Student: How does an antibody grip a helical surface where leucines and phenylalanines lie among charged and polar side chains? My target is the flagellar protein FliT from Opitutae: MSASKFSRFLEFLELHENLLHAETQAIAAKHLDTIESLIEAKQENLNFLLEAKEELKSNPRDDQRADELIEKILELQDRNTKSFSKLYQDKALEKKGRGREQLSQDKRLKRAYLG
My starting Fv, with heavy (HC) and light (LC) chains each numbered sequentially, is: VH: QVQLVQSGAEVKKPGSSVKVSCKASGGSFSDDIFSWVRQAPGQGLEWMGWILLSVGHSNYAQKFQGRVIITADESSNTAYMELNSLKSEDTAVYYCAKGPLGDSKKKKKGSDENREIWGQGTMVTVSS VL: DIVLTQTPLSLPVSLGDQASISCRSSQSLLYGKGKTFLHWYLQKPGQSPKLLIYKVSNRASGVPDRFSGSGSGTDFTLKISRVEAEDLGVYFCSQGLPLTPMTFGAGTKLELK

The predicted pose of the binder on its target:
């Protein structure tokens, strides 16, 4: 029972890492639609992680594999946030000639990523 | 209308490689996932891996890790699956399937029900 | 890994019969906020699989309302209220979150008596 619940928690951590790698590539490619979809997928997976964590009896940081995954996830998230901030600032410098729909997407992405 | 058209049947010898193509037409691919699934004669379906077409990010089933390479060419809307070191057990129909990465924000009327599309399949026969 | 077990493996019917196919998961498929990524496919002879039901009970576009899905947790059912000739073929259940490995049941062959 608890081993099964911990294994499920690890699966969601591994998924989150995979989503962050895909996001890194999408930011580098400046693929705004893909970035928005990945942000939604990450948010959904965080809900799964939170539920699975609530079912654990111990701190997941006590497990070496889980601790390493969490640290990697935090590092990837920080790196992606910095890369996205640069992309957003570069888009802000290109505001002239941009359509209303693209500016609306920029605002959605800013709220989702930067708060 | 969205269609996936796969390359034709192949007969291969053990130890060789096969590369199957899956060309998509009639749609946007910016956040689509292409999956590869095979079906051995008289058996069920086995997932092999996926690729996020827009950025070329892929992931493989552990059974195929090291033997399968899934790639994409966004300019031609084509995904590829290459399976190396073929064995007789690899004899199967290989399918590609396309679906969206997310499910809500780009929804068109009726699009969720029709967003998963399968190719016609490619028979790969491995025999000595 | 998650294993999906379908019963029966072969289901002989007469046209007009009611049909019921079971899919049991080795682990609960109930995720946060009640989400369950359990799907049903029909593979007609000589064709590729086609999505019938997604997320337990939602019919894909063009799927007649004689098809229904139900279940929760580990036990799921596909029902056909009145079998027609076009319904013959092999039915698969599958599970998988987006971007995770998919798994499939072994299939149930719906065939004439």
């Amino acid at each position: 029972m608890s081993a099964s619940k911990f294994s499920r928690f690890l699966e969601f951590l591994e998924l989150h890492e995979n989503l962050l790698h895909a996001e890194t590539q999408a930011i580098a490619a400046k693929h705004l639609d893909t970035i928005e979809s990945l942000i939604e997928a990450k948010q959904e997976n965080l809900n799964f992680l939170l539920e699975a964590k609530e079912e654990l009896k111990s701190n997941p940081r006590d497990d070496q594999r889980a601790d390493e995954l969490i640290e990697k996830i935090l590092e990837l998230q920080d790196r992606n946030t910095k890369s996205f901030s640069k992309l957003y600032q570069d888009k802000a410098l290109e505001k002239k000639g941009r359509g209303r729909e693209q500016l609306s997407q920029d605002k959605r992405l800013k709220r989702a990523y930067l708060g | 209308q969205v269609q996936l058209v796969q390359s034709g049947a192949e007969v291969k010898k053990p130890g060789s490689s096969v590369k199957v193509s899956c060309k998509a037409s009639g749609g946007s691919f910016s956040d689509d996932i292409f999956s590869w699934v095979r079906q051995a004669p008289g058996q069920g379906l086995e997932w092999m891996g996926w690729i996020l077409l827009s950025v070329g990010h892929s992931n493989y089933a552990q059974k195929f890790q090291g033997r399968v390479i899934i790639t994409a060419d966004e300019s031609s809307n084509t995904a590829y699956m290459e399976l190396n070191s073929l064995k007789s057990e690899d004899t199967a129909v290989y399918y590609c399937a396309k679906g969206p990465l997310g499910d809500s924000k780009k929804k068109k009327k009726g699009s969720d029900e029709n967003r998963e599309i399968w190719g016609q399949g490619t028979m790969v026969t491995v025999s000595s | 890994d998650i294993v999906l077990t379908q019963t029966p493996l072969s289901l002989p019917v007469s046209l007009g019969d009611q049909a019921s196919i079971s899919c049991r998961s080795s682990q609960s498929l109930l995720y946060g906020k009640g989400k369950t990524f359990l799907h049903w496919y029909l593979q007609k002879p000589g064709q590729s699989p086609k999505l019938l039901i997604y997320k337990v009970s939602n019919r894909a576009s063009g799927v007649p309302d004689r098809f229904s899905g139900s279940g929760s947790g580990t036990d799921f059912t596909l029902k056909i209220s009145r079998v027609e000739a076009e319904d013959l073929g092999v039915y698969f259940c599958s599970q998988g979150l987006p971007l995770t490995p998919m798994t499939f049941g072994a299939g149930t062959k719906l065939e004439l008596k």

Tutor: It has to cover the greasy groups without burying polar ones unpartnered. All structures and outcomes here come from a prediction model, so real binding may differ.

Student: The first round is HC S30→Q, in CDR-H1. What happens?

Tutor: Predicted affinity is essentially unchanged, and the baseline stays. Serine's backbone hydrogen-bonds to target T34, whereas glutamine only grazes target H31 and T34. That bond seems dispensable.

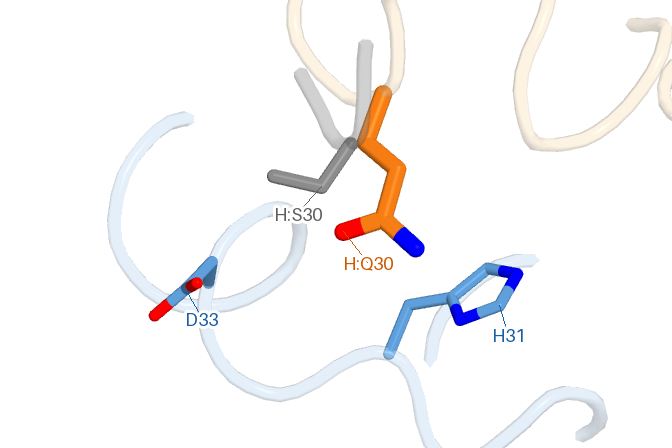
HC S30→Q near target H31 and D33, with the old side chain gray, the new one orange and target residues blue. Throughout, dashed lines are the polar contacts of just the one model drawn; the text counts only contacts that most of the models share.

Student: What about LC T100→M, in CDR-L3?

Tutor: It is far superior by the score and becomes the baseline. Threonine touches target L15, while the longer, flexible methionine also reaches E14, probably covering more nonpolar surface. Neighbors adjust too: LC Y31 and the LC L99 backbone gain hydrogen bonds to target N45 and N18, and LC L97 trades target F48 for L15. The LC G32 backbone bond to target E51 is lost.

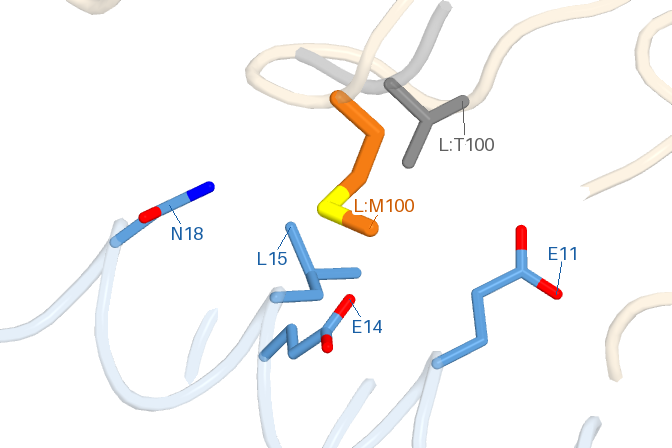
LC T100→M with target E11, E14, L15 and N18.

Student: And HC L101→D, in CDR-H3?

Tutor: That is a poorer predicted binder. Leucine rests against target S37 and L38, but aspartate merely brushes target H31, and the antibody adopts a different pose. A carboxylate is presumably a poor substitute beside a hydrophobic side chain.

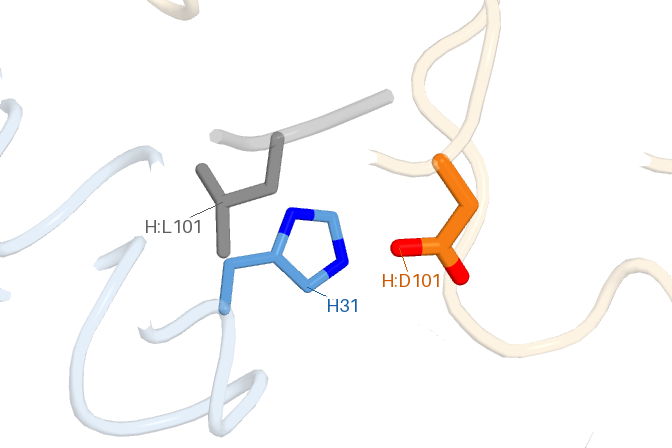
HC L101→D near target H31, with the old binder laid onto the new pose.

Student: HC K108→E reverses a charge in that loop. Does it matter?

Tutor: The two are level by the score, so lysine stays. Neither residue keeps a steady contact with the target, which likely explains the indifference.

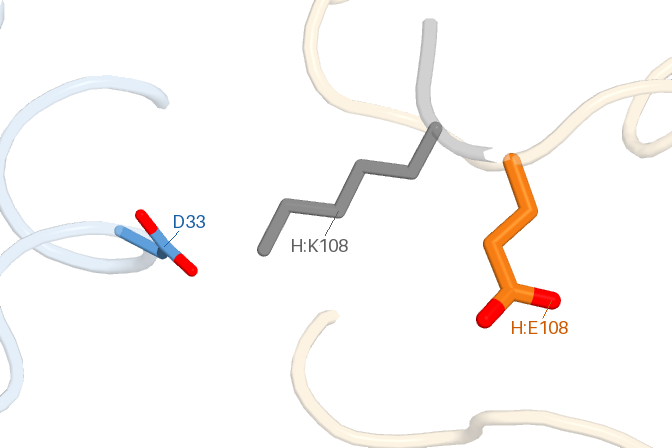
HC K108→E with target D33.

Student: How does LC L97→D fare, in CDR-L3?

Tutor: Predicted affinity is lower. Leucine lies against target F12 and L15, while aspartate finds no stable partner. The pose shifts, and the hydrogen bonds to target N45 and N18 disappear, despite regained contacts with E51 and F48. This oily patch apparently needs nonpolar cover.

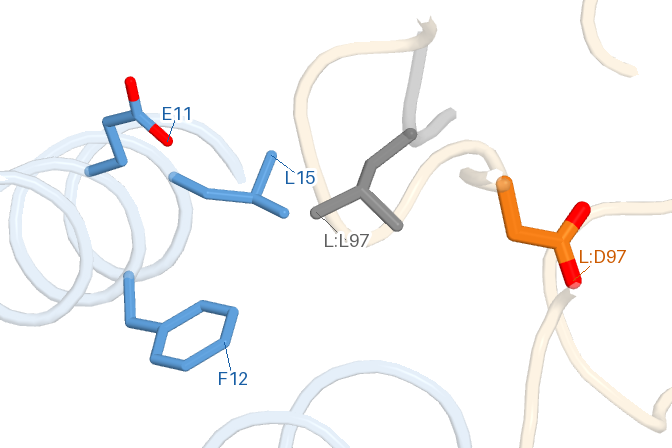
LC L97→D with target E11, F12 and L15.

Student: What does HC S30→G do?

Tutor: It is an equivalent predicted binder, and is not kept. In this baseline serine only skims target T34, as does glycine, though HC D31 loses its hydrogen bond to T34. Together with the glutamine result, that suggests this side chain contributes little.

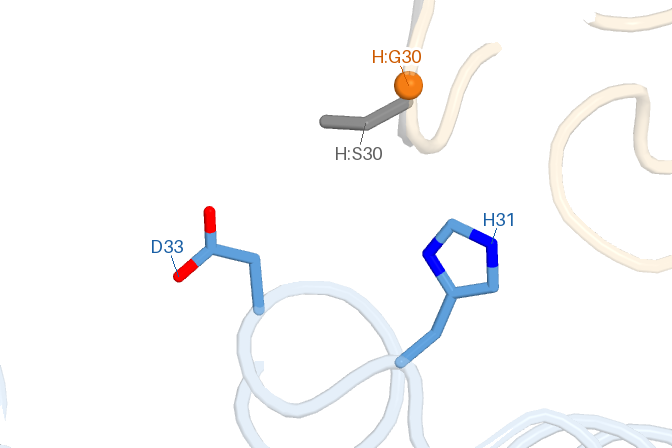
HC S30→G with target H31 and D33.

Student: And LC L99→V, in CDR-L3?

Tutor: It is inferior by the score. Leucine touches target L19 and bonds through its backbone to N18. Valine touches L15 and L19 but loses that bond, and LC bonds to target R8 and N45 also go, although HC L52 gains contacts. Branching next to the backbone may disturb how the loop sits.

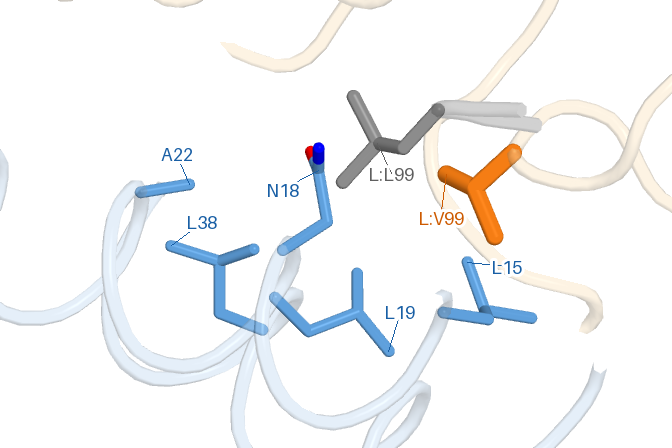
LC L99→V with target L15, N18, L19, A22 and L38.

Student: What comes of LC K35→H, in CDR-L1?

Tutor: Predicted affinity is far lower. Lysine forms a salt bridge with target E44, and histidine, shorter and mostly neutral, probably cannot replace it. The variant has no reliably placed complex, so its contacts are unknown.

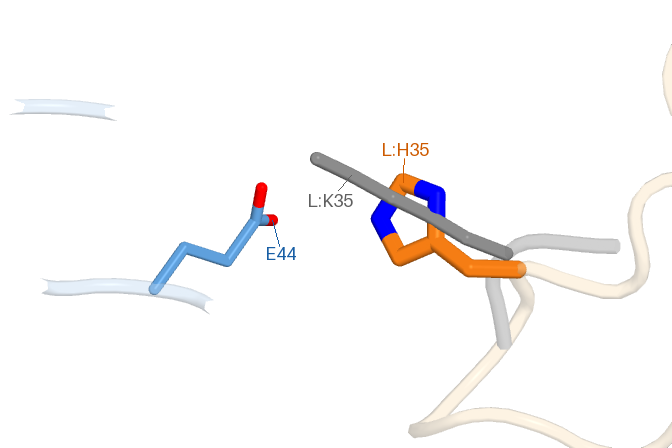
LC K35→H near target E44, with the variant laid onto the earlier design's pose.

Student: How about LC L99→M?

Tutor: Predicted affinity holds about steady, and leucine remains. Methionine preserves the backbone bond to target N18 and the L19 contact, and also leans on N18, while LC L97 loses touch with target L15. Like leucine, it has no branch at the beta carbon, which fits the idea raised by valine.

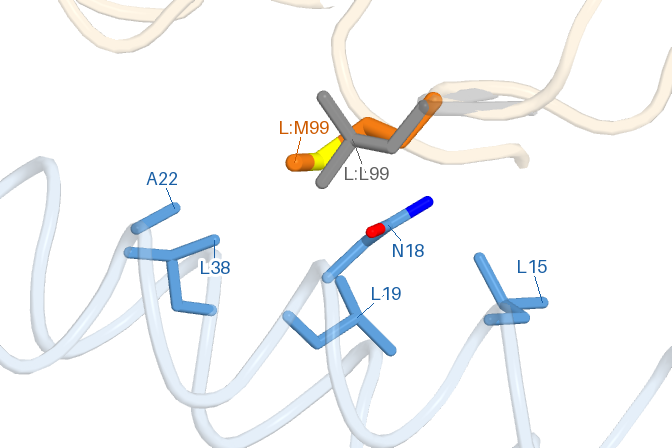
LC L99→M with target L15, N18, L19, A22 and L38.

Student: What is the result of HC D31→N, in CDR-H1?

Tutor: It is a better predicted binder and becomes the baseline, carrying LC M100 along. Both residues hydrogen-bond to target T34 and S37, and the only addition is LC Y31 settling against target N45, so contacts explain little. Perhaps shedding a negative charge near target D33 helps.

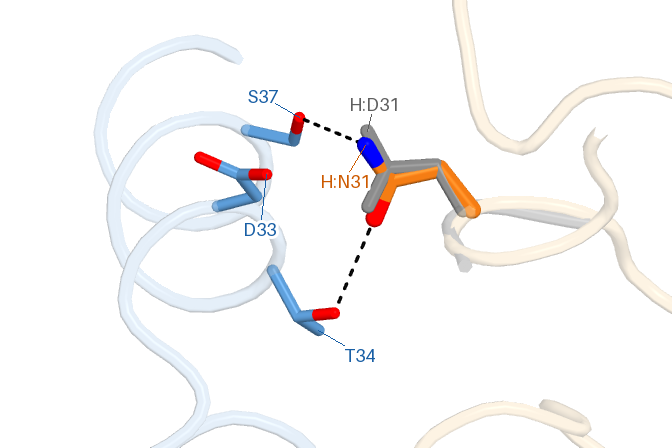
HC D31→N with target D33, T34 and S37.

Student: Next is LC L99→I. How does it compare?

Tutor: It is far inferior by the score. Like valine, isoleucine touches target L15 and L19 but gives up the backbone bond to N18. The pose shifts, and LC bonds to target R8 and E11 vanish, despite some new HC contacts. Both beta-branched residues lose ground, so shape appears to matter beyond greasiness.

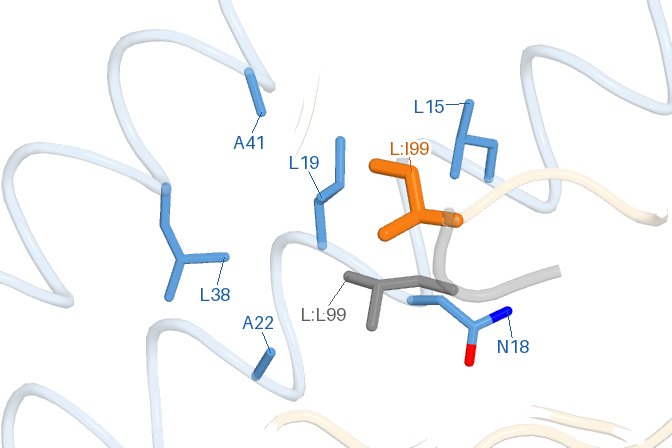
LC L99→I with target L15, N18, L19, A22, L38 and A41.

Student: And LC L97→F?

Tutor: This is a much poorer predicted binder. Phenylalanine keeps leucine's contacts with target F12 and L15 and adds F48, but the pose moves. The bonds to target R8 and E11 break, and HC D103 comes close to the like-charged target E44. The ring may be too bulky to fit without displacing its neighbors.

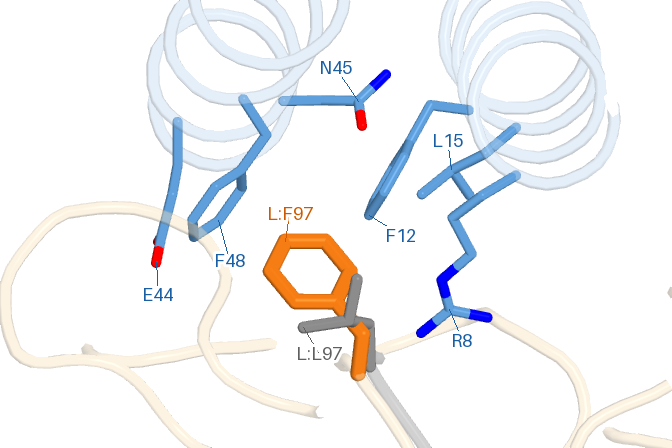
LC L97→F with target R8, F12, L15, E44, N45 and F48, the old binder laid onto the new pose.

Student: What happens with HC S54→T, in CDR-H2?

Tutor: Predicted affinity is much lower. Both residues touch target H31 and hydrogen-bond to T34, and only the bond from LC Q27 to target E11 is lost. The contacts do not account for so large a drop.

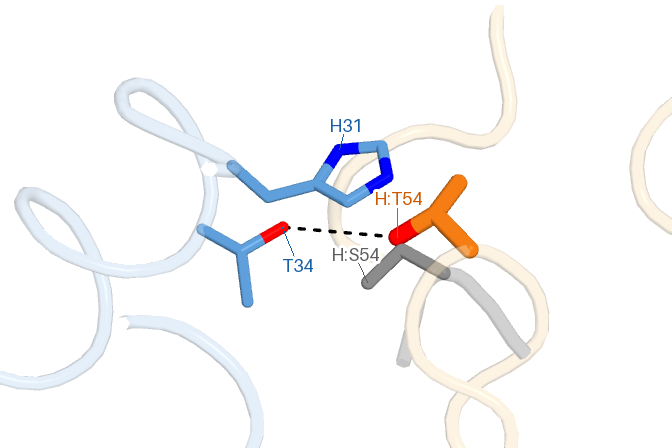
HC S54→T with target H31 and T34.

Student: And HC S54→N?

Tutor: By the score it is far inferior. Asparagine still bonds to target T34, now meeting H31 through a backbone hydrogen bond, and LC S28 gains one to target R8. Again the contacts offer no clear cause, but both replacements are larger than serine, so space may be tight.

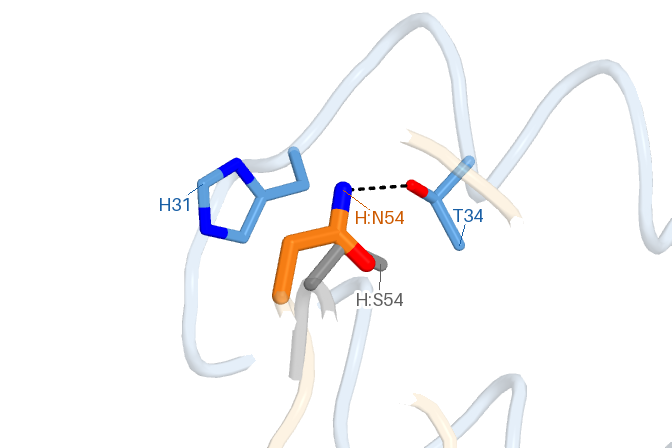
HC S54→N with target H31 and T34.

Student: What about LC Y31→N, in CDR-L1?

Tutor: It is a far poorer predicted binder. Tyrosine spreads over target F12, L15, N45 and F48 and hydrogen-bonds to N45. Asparagine offers just a backbone bond to target E51, and bonds to E11 and N18 are lost elsewhere. A small amide evidently cannot supply the ring's broad nonpolar face.

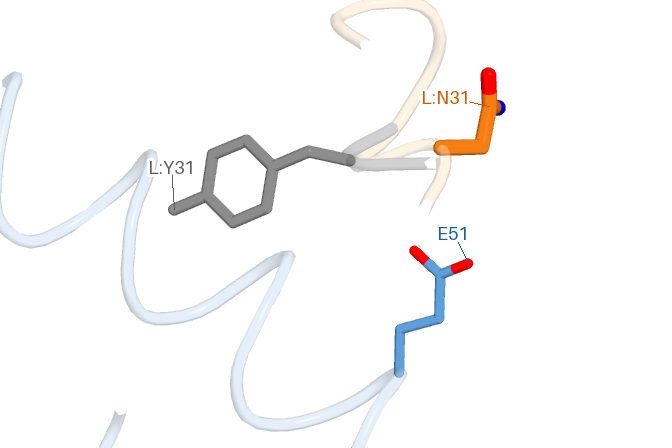
LC Y31→N near target E51, with the old binder laid onto the new pose.

Student: Which design comes out best overall?

Tutor: The one with LC T100→M + HC D31→N. It is far superior to the start by the score, with a confidently predicted interface: VH: QVQLVQSGAEVKKPGSSVKVSCKASGGSFSNDIFSWVRQAPGQGLEWMGWILLSVGHSNYAQKFQGRVIITADESSNTAYMELNSLKSEDTAVYYCAKGPLGDSKKKKKGSDENREIWGQGTMVTVSS VL: DIVLTQTPLSLPVSLGDQASISCRSSQSLLYGKGKTFLHWYLQKPGQSPKLLIYKVSNRASGVPDRFSGSGSGTDFTLKISRVEAEDLGVYFCSQGLPLMPMTFGAGTKLELK

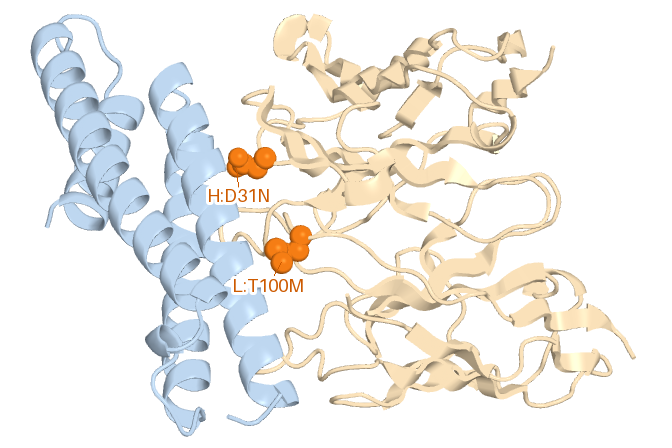
The final complex, with the target pale blue, the binder pale orange and the side chains that differ from the start as orange spheres.

Student: So what does this target want from a binder?

Tutor: The predictions favor well-fitted nonpolar cover around target F12, L15, L19 and F48: tyrosine at LC 31, leucine at LC 97, leucine or methionine at LC 99, and methionine at LC 100. They also favor leucine at HC 101 against target L38. Among polar groups, they prefer lysine at LC 35 for target E44, a neutral amide at HC 31 for T34 and S37, and a small serine at HC 54. HC 30 and 108 tolerate the changes tried. Avoid aspartate against the greasy patches, beta-branching at LC 99, extra bulk at LC 97 or HC 54, and losing the LC tyrosine ring or the salt bridge.